# Optimizing an Antibody Fv Against a DUF4258 Domain-Containing Protein

The target is a DUF4258 domain-containing protein from Gammaproteobacteria.

Target sequence: MAKTAQSIAAELNEIMRKNGNECMTLKWAQFYKVCERERIADVIMENIAKHMKKNDLHIIYGNNVIVVRDFCWNPVMI

Starting antibody, heavy and light variable domains: VH: DVQLQESGPSLVKPSQTLSLTCSVTGDSITSGSWSWIRKFPGNRLEYMGYVDFEGLTYYNPSLKSRISITRDTSKNQYYLDLNSVTTEDTATYYCANLARQYWGQGTLVTVSA VL: DIVLTQSPATLSVTPGNSVSLSCRASQSISEDLHWYQQKSHESPRLLIKYADERLSGIPSRFRGRGRGTRFRLSINSVETEDFGMYFCQQIQVEPLTFGGGTKLEIK

A model of the two together, with the target as the first chain:
């Protein structure tokens, strides 16, 4: 049975906690390993993001996969 | 405006390869996942597979030995090949991007001698 | 594969009355279920995502609810334009699967 989006989001939350709990970058190969998949549909990626928001996590799918926790960021002075 | 349009033959003989083209305008197929979905007589929908932003493919295990999805990024098109068809492959075929909810109008392909 | 069972297969209703469509999943899918409408000769149209999130432009008479294995789509005061097929879809794991559909038809 394939790993669910809910379970993936929970695992990414735990990885965040173990790695400073502010932000992290995963290579796509690392992200696929967490997902237990060789590829992933964008609709599943969207669902992962939705489950991650329940823990105040934002995921950005770029050249690498970036995860940011939105809880205590200070605004810049402009 | 994003449009998806299926094209290809409407009649295919058993044992042949069903080949369809999805032409995409208004968005680039190098972003997101681009799917084929079919609807059988009797209204059952089947998710066939996709090609992703990297050009990697996923195929529904029910079709794995028969299905091929490819793309041509210079034409902004992606393709479905379904080998060794039978009358059970008669369906309306849709190209779609499910995350962005883009759908083609669908094309009926009849497999008949 | 996650099996989605929709019931009833057909609903006959007089316009103005309300209906409720059922979708049952073979395992818990939390809220990871979409509802589509498909009218004759049209492509599917997403109505509700994530069990209860109505898309912009969808009339408020459509309401989704449910979590886990049991989901419902309610249509209050059915209008003539609402007749057609309704499908649920799970988006928790590949392969993405659809329910068998419910046909909403005029009584």
């Amino acid at each position: 049975m394939a790993k669910t989006a809910q379970s993936i989001a929970a695992e990414l939350n735990e990885i965040m906690r173990k790695n400073g709990n502010e932000c992290m970058t995963l290579k796509w190969a690392q992200f696929y390993k967490v997902c237990e998949r060789e590829r992933i549909a964008d609709v599943i990626m969207e669902n992962i993001a939705k489950h991650m928001k329940k823990n105040d996590l934002h995921i950005i799918y770029g050249n690498n996969v970036i995860v940011v926790r939105d809880f205590c960021w200070n605004p810049v002075m402009i | 405006d994003v449009q998806l349009q299926e094209s290809g033959p409407s009649l295919v003989k058993p044992s042949q390869t069903l080949s369809l083209t999805c032409s995409v305008t208004g968005d680039s197929i190098t972003s997101g996942s681009w799917s084929w979905i079919r609807k059988f007589p009797g209204n059952r929908l089947e998710y066939m597979g996709y090609v992703d932003f990297e050009g990697l493919t996923y195929y529904n295990p029910s079709l794995k030995s028969r299905i091929s999805i490819t793309r041509d990024t210079s034409k902004n098109q992606y393709y479905l090949d379904l080998n060794s068809v039978t009358t059970e492959d008669t369906a309306t075929y849709y190209c779609a991007n499910l995350a962005r909810q883009y759908w083609g109008q669908g094309t009926l392909v009849t497999v008949s001698a | 594969d996650i099996v989605l069972t929709q019931s009833p297969a057909t609903l006959s209703v007089t316009p103005g009355n309300s209906v409720s469509l059922s979708c049952r999943a073979s395992q818990s899918i939390s809220e990871d279920l979409h509802w589509y409408q498909q009218k004759s000769h049209e492509s599917p149209r997403l109505l509700i995502k994530y069990a209860d999130e109505r898309l912009s432009g969808i009339p408020s008479r459509f309401r989704g609810r449910g979590r886990g294995t049991r989901f419902r789509l309610s249509i209050n005061s059915v209008e003539t334009e609402d007749f057609g097929m309704y499908f649920c879809q799970q988006i928790q794991v590949e392969p993405l699967t659809f329910g068998g559909g419910t046909k909403l038809e005029i009584k």

Every structure and every outcome below is computed: the text reports predicted changes in binding, and none has been measured. Residues are numbered sequentially along each chain as shown.

## Trial 1: heavy D52N / light A51V / light Q92R

This trial makes three substitutions in the starting design. Heavy D52, in CDR-H2, only grazes the target's R39. Light A51, in CDR-L2, has no lasting contact with the target. Light Q92, in CDR-L3, packs against the target's T4.

The variant ranks better than the starting design, and its predicted affinity rises. All three substitutions are carried forward in the new current lead.

The side chain of heavy N52 now hydrogen-bonds to the backbone of the target's I40. Light R92 keeps T4 and adds a hydrogen bond to Q6, while light V51 still touches nothing steadily. Nearby, heavy S33 settles against A41 and heavy F53 against I40 and M45, though light V93 loses A2. The new polar contacts probably help, but the trial cannot divide the credit among the three.

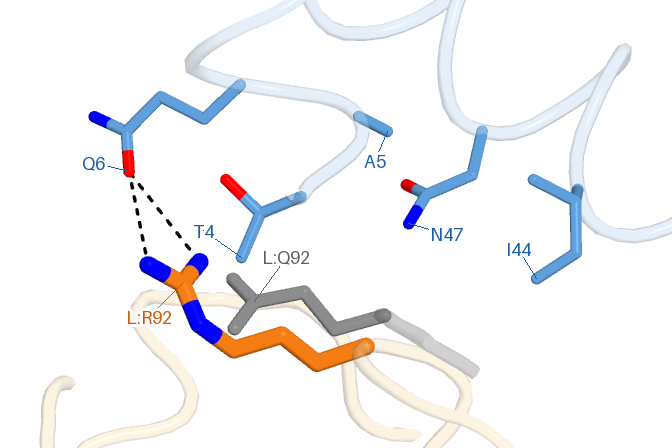
Light Q92R, with the old side chain in gray, the new one in orange, and the target's T4, A5, Q6, I44 and N47 in blue. These views use one predicted model apiece and draw its polar contacts as dashes; some don't hold up in repeat predictions, and the text doesn't count them.

## Trial 2: heavy S33P / light R92L

Heavy S33, in CDR-H1, packs against the target's A41 and hydrogen-bonds to D42 twice over: once through its own backbone, and once from its side chain to D42's backbone. Light R92 is the arginine just introduced, resting on T4 and bonded to Q6. Proline replaces the first and leucine the second.

Predicted affinity falls a long way. The variant ranks far worse, and the current lead stands.

The model does not settle on a reliable placement for this variant, so its new contacts cannot be read. Neither new side chain can form a hydrogen bond, which may be part of the cost at both sites.

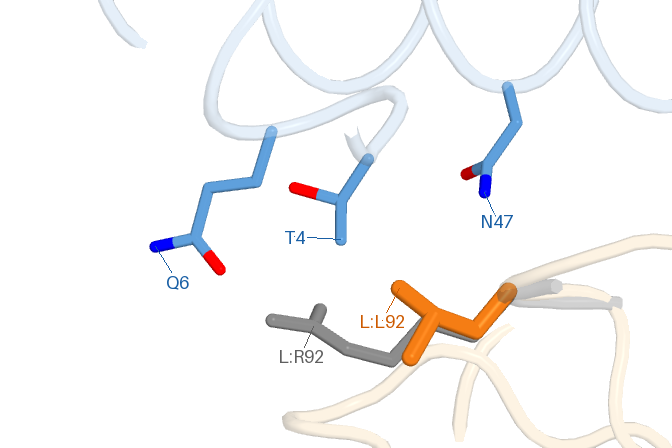
Light R92L, with the target's T4, Q6 and N47.

## Trial 3: heavy E54N / light R92Y

Heavy E54, in CDR-H2, hydrogen-bonds to the target's Y32 and packs against it. It becomes asparagine. Light R92, with its hold on T4 and Q6, becomes tyrosine.

The variant ranks worse than the current lead, which is kept.

Heavy N54 retains the hydrogen bond to Y32 but not the packing. Light Y92 still rests on T4 but gives up Q6. Light V93 gains A2, whereas heavy Y50 loses I40 and heavy F53 loses both W28 and I40. Asparagine is shorter than glutamate, which may explain the lost packing on Y32. The pair was tested together, so neither substitution can be blamed alone.

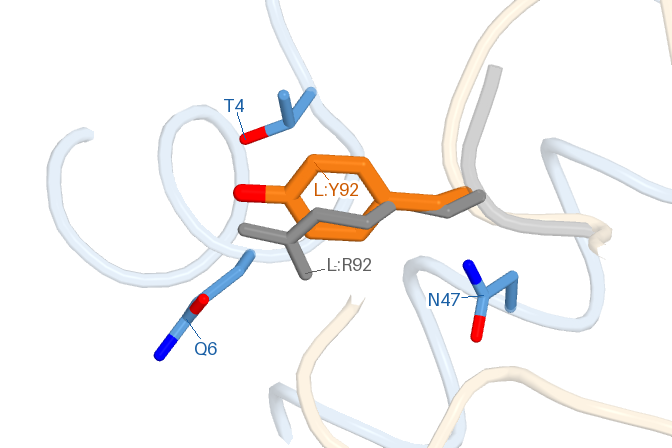
Light R92Y, with the target's T4, Q6 and N47.

## Trial 4: heavy G32H / heavy S33N

Two neighbors in CDR-H1 change at once. Heavy G32 sits at the margin of the target's D42. Heavy S33 makes the two hydrogen bonds to D42 and packs against A41.

This variant ranks far worse, with a large drop in predicted affinity, and it is set aside.

No trustworthy arrangement of the complex emerges, so the fate of the D42 contacts is unknown. Both new side chains are bulkier than the ones they replace, and the likeliest inference is that this stretch has little room to spare.

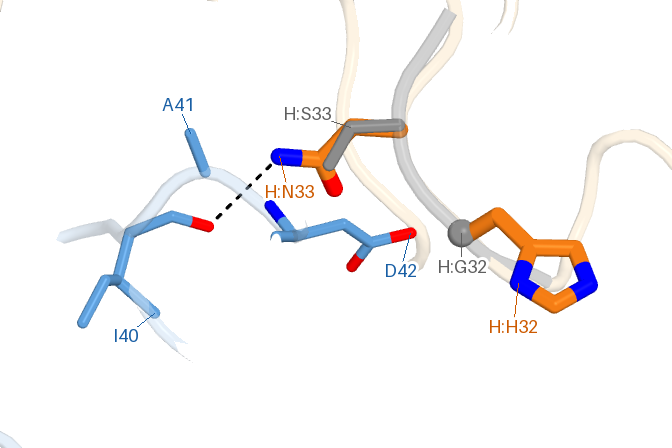
Heavy S33N and heavy G32H, with the target's I40, A41 and D42.

## Trial 5: light Q27M / light Y50N

Light Q27, in CDR-L1, lies at the edge of the interface near the target's M1. Light Y50, in CDR-L2, is more engaged: it hydrogen-bonds to N47 and packs against both N47 and K50. Methionine and asparagine take their places.

Predicted affinity falls, and the variant ranks worse than the current lead, which remains.

Light M27 makes no lasting contact. Light N50 hydrogen-bonds to K50 and packs on it, but N47 is lost. The surrounding charges also shift: light D32 picks up a salt bridge with K50, while those from light K49 to E46 and from light E53 to K50 disappear. Asparagine is smaller than tyrosine and has no aromatic ring, so it probably covers this surface less well.

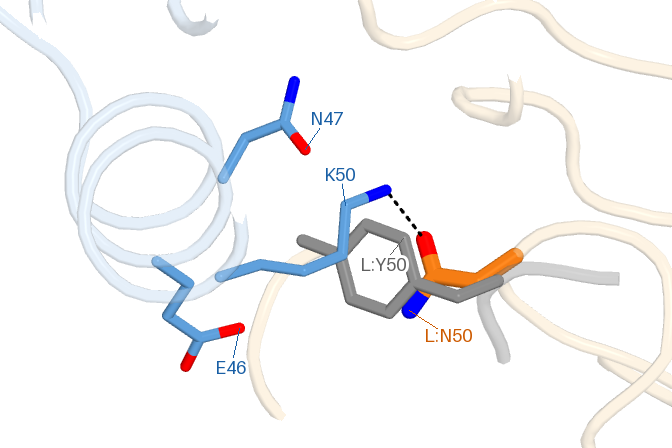
Light Y50N, with the target's E46, N47 and K50.

## Trial 6: heavy E54F / light R92H

Heavy E54 again gives up its place beside the target's Y32, this time to phenylalanine. Light R92, which contacts T4 and Q6, becomes histidine.

The result is far worse than the current lead, and neither substitution is kept.

The predicted complex is too uncertain to show what the new residues touch. Phenylalanine cannot replace glutamate's hydrogen bond to Y32, which may account for some of the loss. The share due to histidine is unresolved.

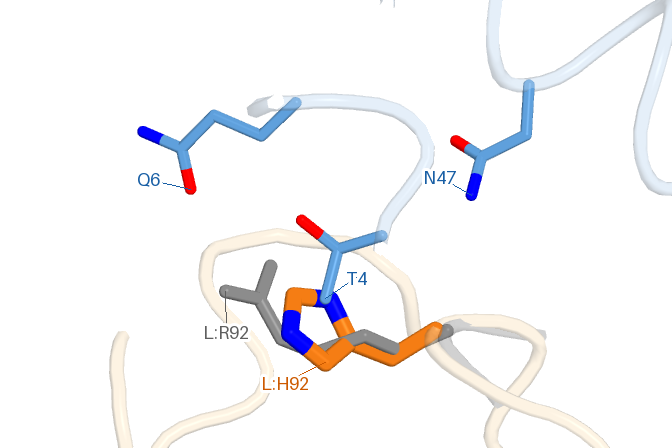
Light R92H, with the target's T4, Q6 and N47.

## Trial 7: light E31S / light E94L

Both positions carry a negative charge that meets a positive one. Light E31, in CDR-L1, forms a salt bridge with the target's K54. Light E94, in CDR-L3, forms one with R37 and also packs against I44. Serine and leucine replace them.

The variant ranks far worse, and the current lead keeps both glutamates.

The model offers no dependable view of the altered interface. Still, neither serine nor leucine carries a charge, so both salt bridges must go, and that is the probable source of the predicted loss.

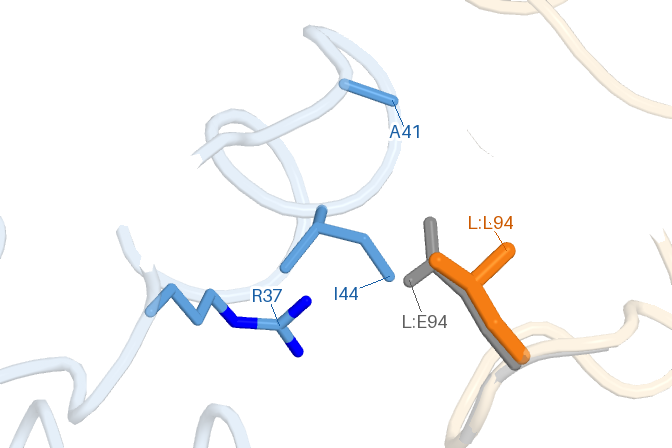
Light E94L laid onto the earlier design's pose, with the target's R37, A41 and I44.

## Trial 8: heavy G32R / heavy N52W / light I91T

Heavy G32 lies at the margin of the target's D42. Heavy N52 hydrogen-bonds to the backbone of I40. Light I91, in CDR-L3, packs against N47 and hydrogen-bonds to it through its own backbone. All three change together.

The variant ranks worse, so none of the three is adopted.

Many contacts nonetheless appear. Heavy W52 spreads over W28, Y32, R39, I40 and M45 and hydrogen-bonds to Y32. Heavy R32 packs on D42, and light T91 reaches V43 while bonding to N47 through both backbone and side chain. Heavy Y50, L56 and N97 gain R39, E38 and D42 respectively. On the other side of the ledger, heavy S33 loses A41 and heavy F53 loses I40 and M45. The contacts do not explain the fall, a reminder that a longer list of contacts need not mean stronger predicted binding.

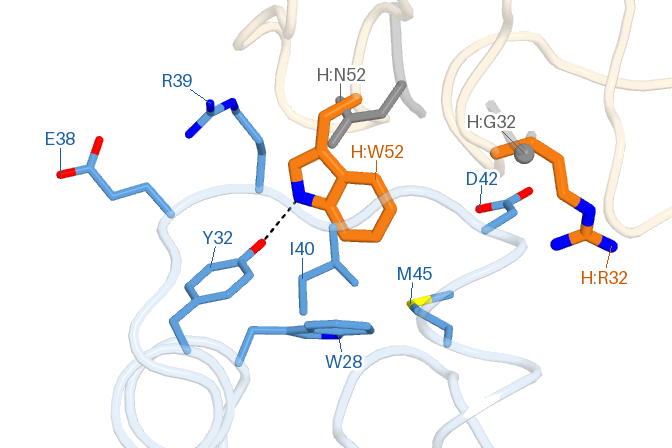
Heavy N52W and heavy G32R, with the target's W28, Y32, E38, R39, I40, D42 and M45.

## Trial 9: heavy N52F / light S30Y / light D32L

Heavy N52 supplies the hydrogen bond to the backbone of the target's I40. Light S30, in CDR-L1, only skirts Q6, H51 and K54. Light D32, close by, hydrogen-bonds to N47 and H51 and packs against H51. Each residue gives way to a larger or greasier one.

Predicted affinity drops sharply. The variant ranks far worse, and the current lead is unchanged.

Its geometry is not predicted well enough to list new contacts. Phenylalanine and leucine cannot form the side-chain hydrogen bonds that asparagine and aspartate made, a likely but unseparated contribution to the loss.

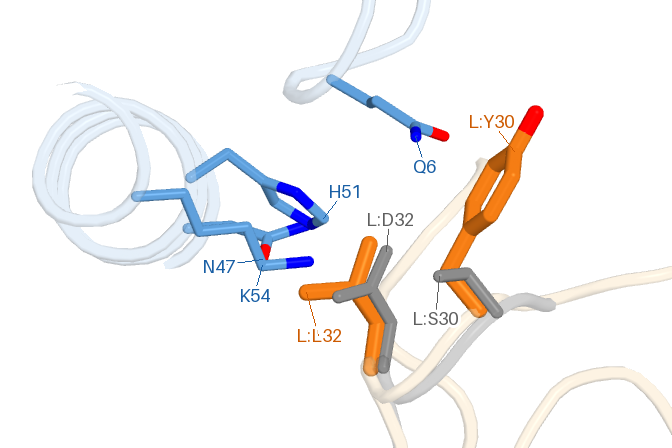
Light D32L and light S30Y laid onto the earlier design's pose, with the target's Q6, N47, H51 and K54.

## Trial 10: heavy G32N / light E31D

Heavy G32, at the fringe of the target's D42, becomes asparagine. Light E31, which holds K54 in a salt bridge, becomes aspartate, an acid with a shorter side chain.

The variant ranks worse than the current lead and is not carried forward.

Heavy N32 remains at the fringe of D42, and light D31 preserves the salt bridge with K54. Elsewhere, heavy S33 gains packing on D42 while heavy F53 loses I40. These small changes do not clearly account for the result.

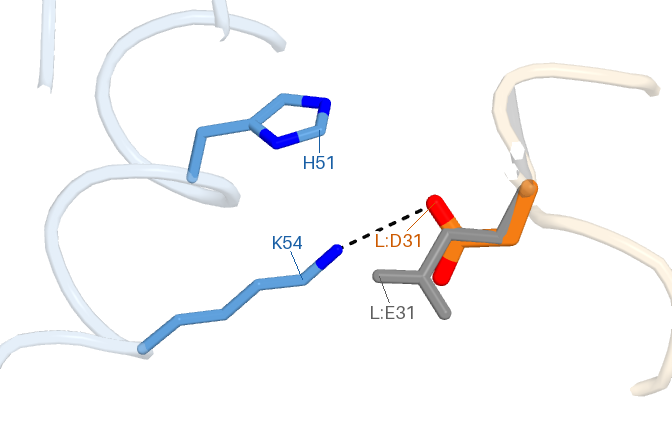
Light E31D, with the target's H51 and K54.

## Trial 11: heavy N97Y / light D32S / light L96I

Heavy N97, in CDR-H3, has only a marginal contact with the target's D42. Light D32 hydrogen-bonds to N47 and H51. Light L96, in CDR-L3, lies at the edge of V43 and I44. Tyrosine, serine and isoleucine replace them in turn.

The variant ranks far worse, and all three original residues stay.

With no credible structure for the new complex, the contacts cannot be compared. Serine is shorter than aspartate and uncharged, so it may hold N47 and H51 less well, but the other two substitutions could also contribute.

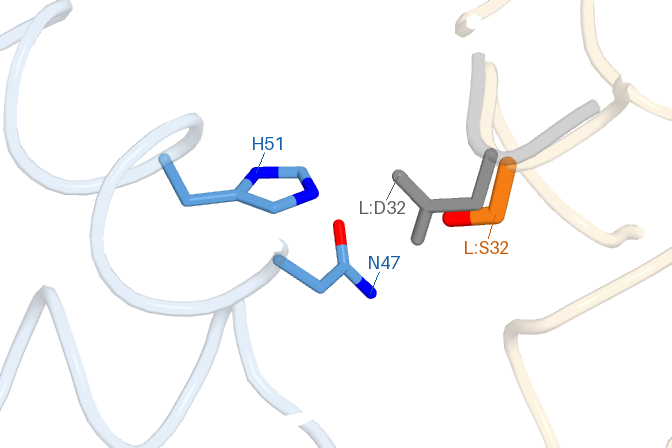
Light D32S laid onto the earlier design's pose, with the target's N47 and H51.

## Trial 12: heavy E54N / light E94H

Heavy E54N returns, again replacing the glutamate that contacts the target's Y32. Its partner is now light E94H, which alters the residue that pairs with R37 and packs on I44.

Predicted affinity falls heavily. The variant is far worse than the current lead, which carries on.

The new interface cannot be read with any confidence. Histidine lacks glutamate's negative charge and cannot replace the salt bridge with R37, a probable cost. Heavy E54N may add to it.

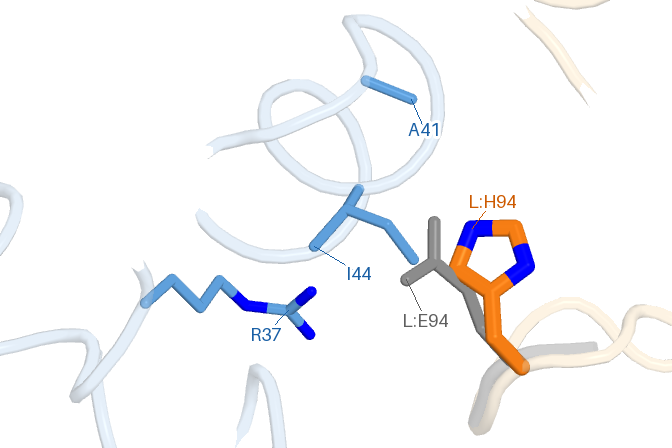
Light E94H laid onto the earlier design's pose, with the target's R37, A41 and I44.

## Trial 13: heavy N52W / light D32N

Tryptophan is tried again in place of heavy N52, the partner of the target's I40 backbone. Light D32, bonded to N47 and H51, becomes asparagine, which is close in size but neutral.

The outcome is far worse, and the current lead holds.

The model leaves the position of this variant unresolved. The lost negative charge at light 32 may matter beside H51, though the bulky tryptophan is an equally open explanation.

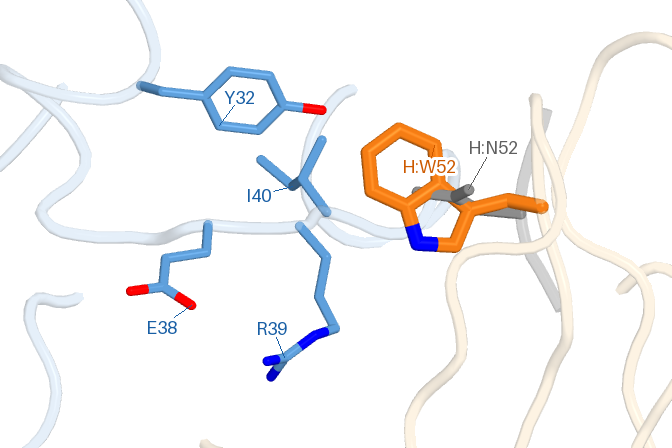
Heavy N52W laid onto the earlier design's pose, with the target's Y32, E38, R39 and I40.

## Trial 14: heavy L56K / light D32E

Heavy L56, in CDR-H2, packs against the target's R39. Lysine replaces it. Light D32, with its hydrogen bonds to N47 and H51, becomes glutamate, which keeps the charge on a longer side chain.

The variant ranks better, and its predicted affinity rises. Both substitutions join the current lead.

The side chain of heavy K56 hydrogen-bonds to the backbone of E38 while still packing on R39. Light E32 packs on N47 and keeps its hydrogen bond to H51. There are losses too: light I91 no longer packs on N47, light R92 lets go of Q6, and light E94 leaves I44. The new hydrogen bond from lysine plausibly outweighs them, but the two substitutions are not separated.

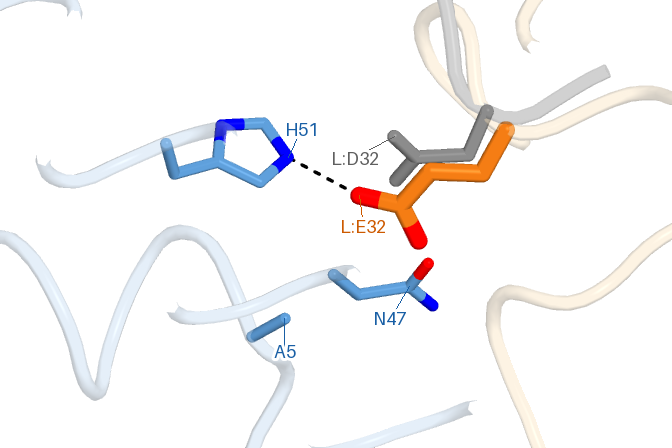
Light D32E, with the target's A5, N47 and H51.

## Trial 15: light I91V / light L96F

Light I91 packs on the target's V43 and hydrogen-bonds to N47 through its backbone. Light L96 is only marginally in contact with V43. Valine trims the first position, and phenylalanine enlarges the second.

The variant ranks better than the current lead and replaces it, with both substitutions retained.

Light V91 keeps both of its predecessor's contacts. Light F96 now packs against A41, V43 and I44, although heavy Y50 loses I40. A larger aromatic side chain probably suits this nonpolar patch, but the pair shares the credit.

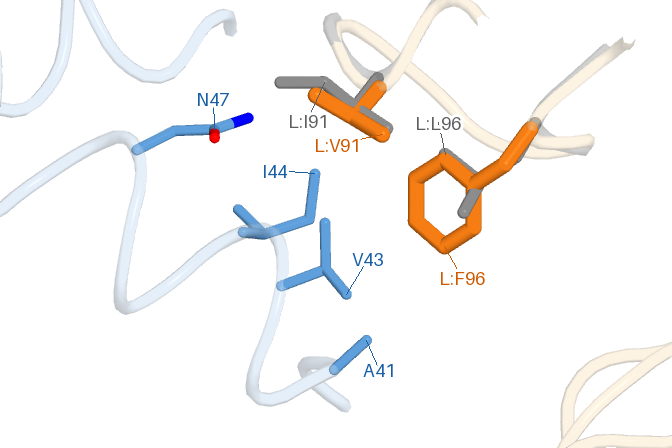
Light I91V and light L96F, with the target's A41, V43, I44 and N47.

## The Final Design

The lead from Trial 15 is the best design overall, and it ranks far better than the starting antibody by prediction. It carries heavy D52N and L56K, and light D32E, A51V, I91V, Q92R and L96F.

Final antibody, heavy and light variable domains: VH: DVQLQESGPSLVKPSQTLSLTCSVTGDSITSGSWSWIRKFPGNRLEYMGYVNFEGKTYYNPSLKSRISITRDTSKNQYYLDLNSVTTEDTATYYCANLARQYWGQGTLVTVSA VL: DIVLTQSPATLSVTPGNSVSLSCRASQSISEELHWYQQKSHESPRLLIKYVDERLSGIPSRFRGRGRGTRFRLSINSVETEDFGMYFCQQVRVEPFTFGGGTKLEIK

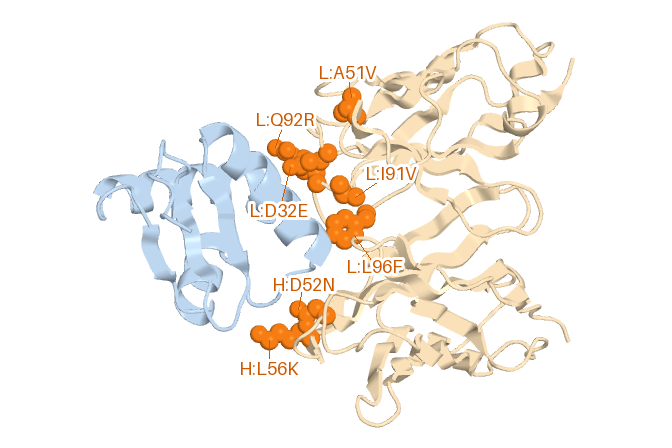
The whole final complex, with the target in pale blue, the antibody in pale orange, and the side chains that differ from the start shown as orange spheres.

## What This Target Wants from a Binder

The predictions favor a light chain rich in acids where the target is positively charged. Light E31 faces K54, light E53 faces K50, and light E94 faces R37. Replacements at light 31 and 94 always accompanied a fall, even aspartate at 31, which kept its salt bridge. Light 32 also appears to need an acid beside N47 and H51: glutamate came in with an improvement, whereas leucine, serine and asparagine all sat in far worse variants.

The heavy chain calls for compact, polar contacts. Serine at heavy 33 suits D42, and glycine beside it is best left alone. Asparagine at heavy 52 reaches the I40 backbone, and the larger aromatics tried there did not pay off. Glutamate at heavy 54 suits Y32, and lysine at heavy 56 can reach the E38 backbone.

Nonpolar side chains belong where the target is nonpolar: phenylalanine at light 96 against A41, V43 and I44, and heavy F53, never varied here, against W28, I40 and M45. Light Y50 is worth keeping beside N47 and K50, as is arginine at light 92 near T4.

What to avoid, then, is neutralizing the light-chain acids, crowding heavy 32 and 33, and trading a hydrogen bond for bulk. Because every trial combined substitutions, these are predicted tendencies for whole variants, not proven effects of single residues.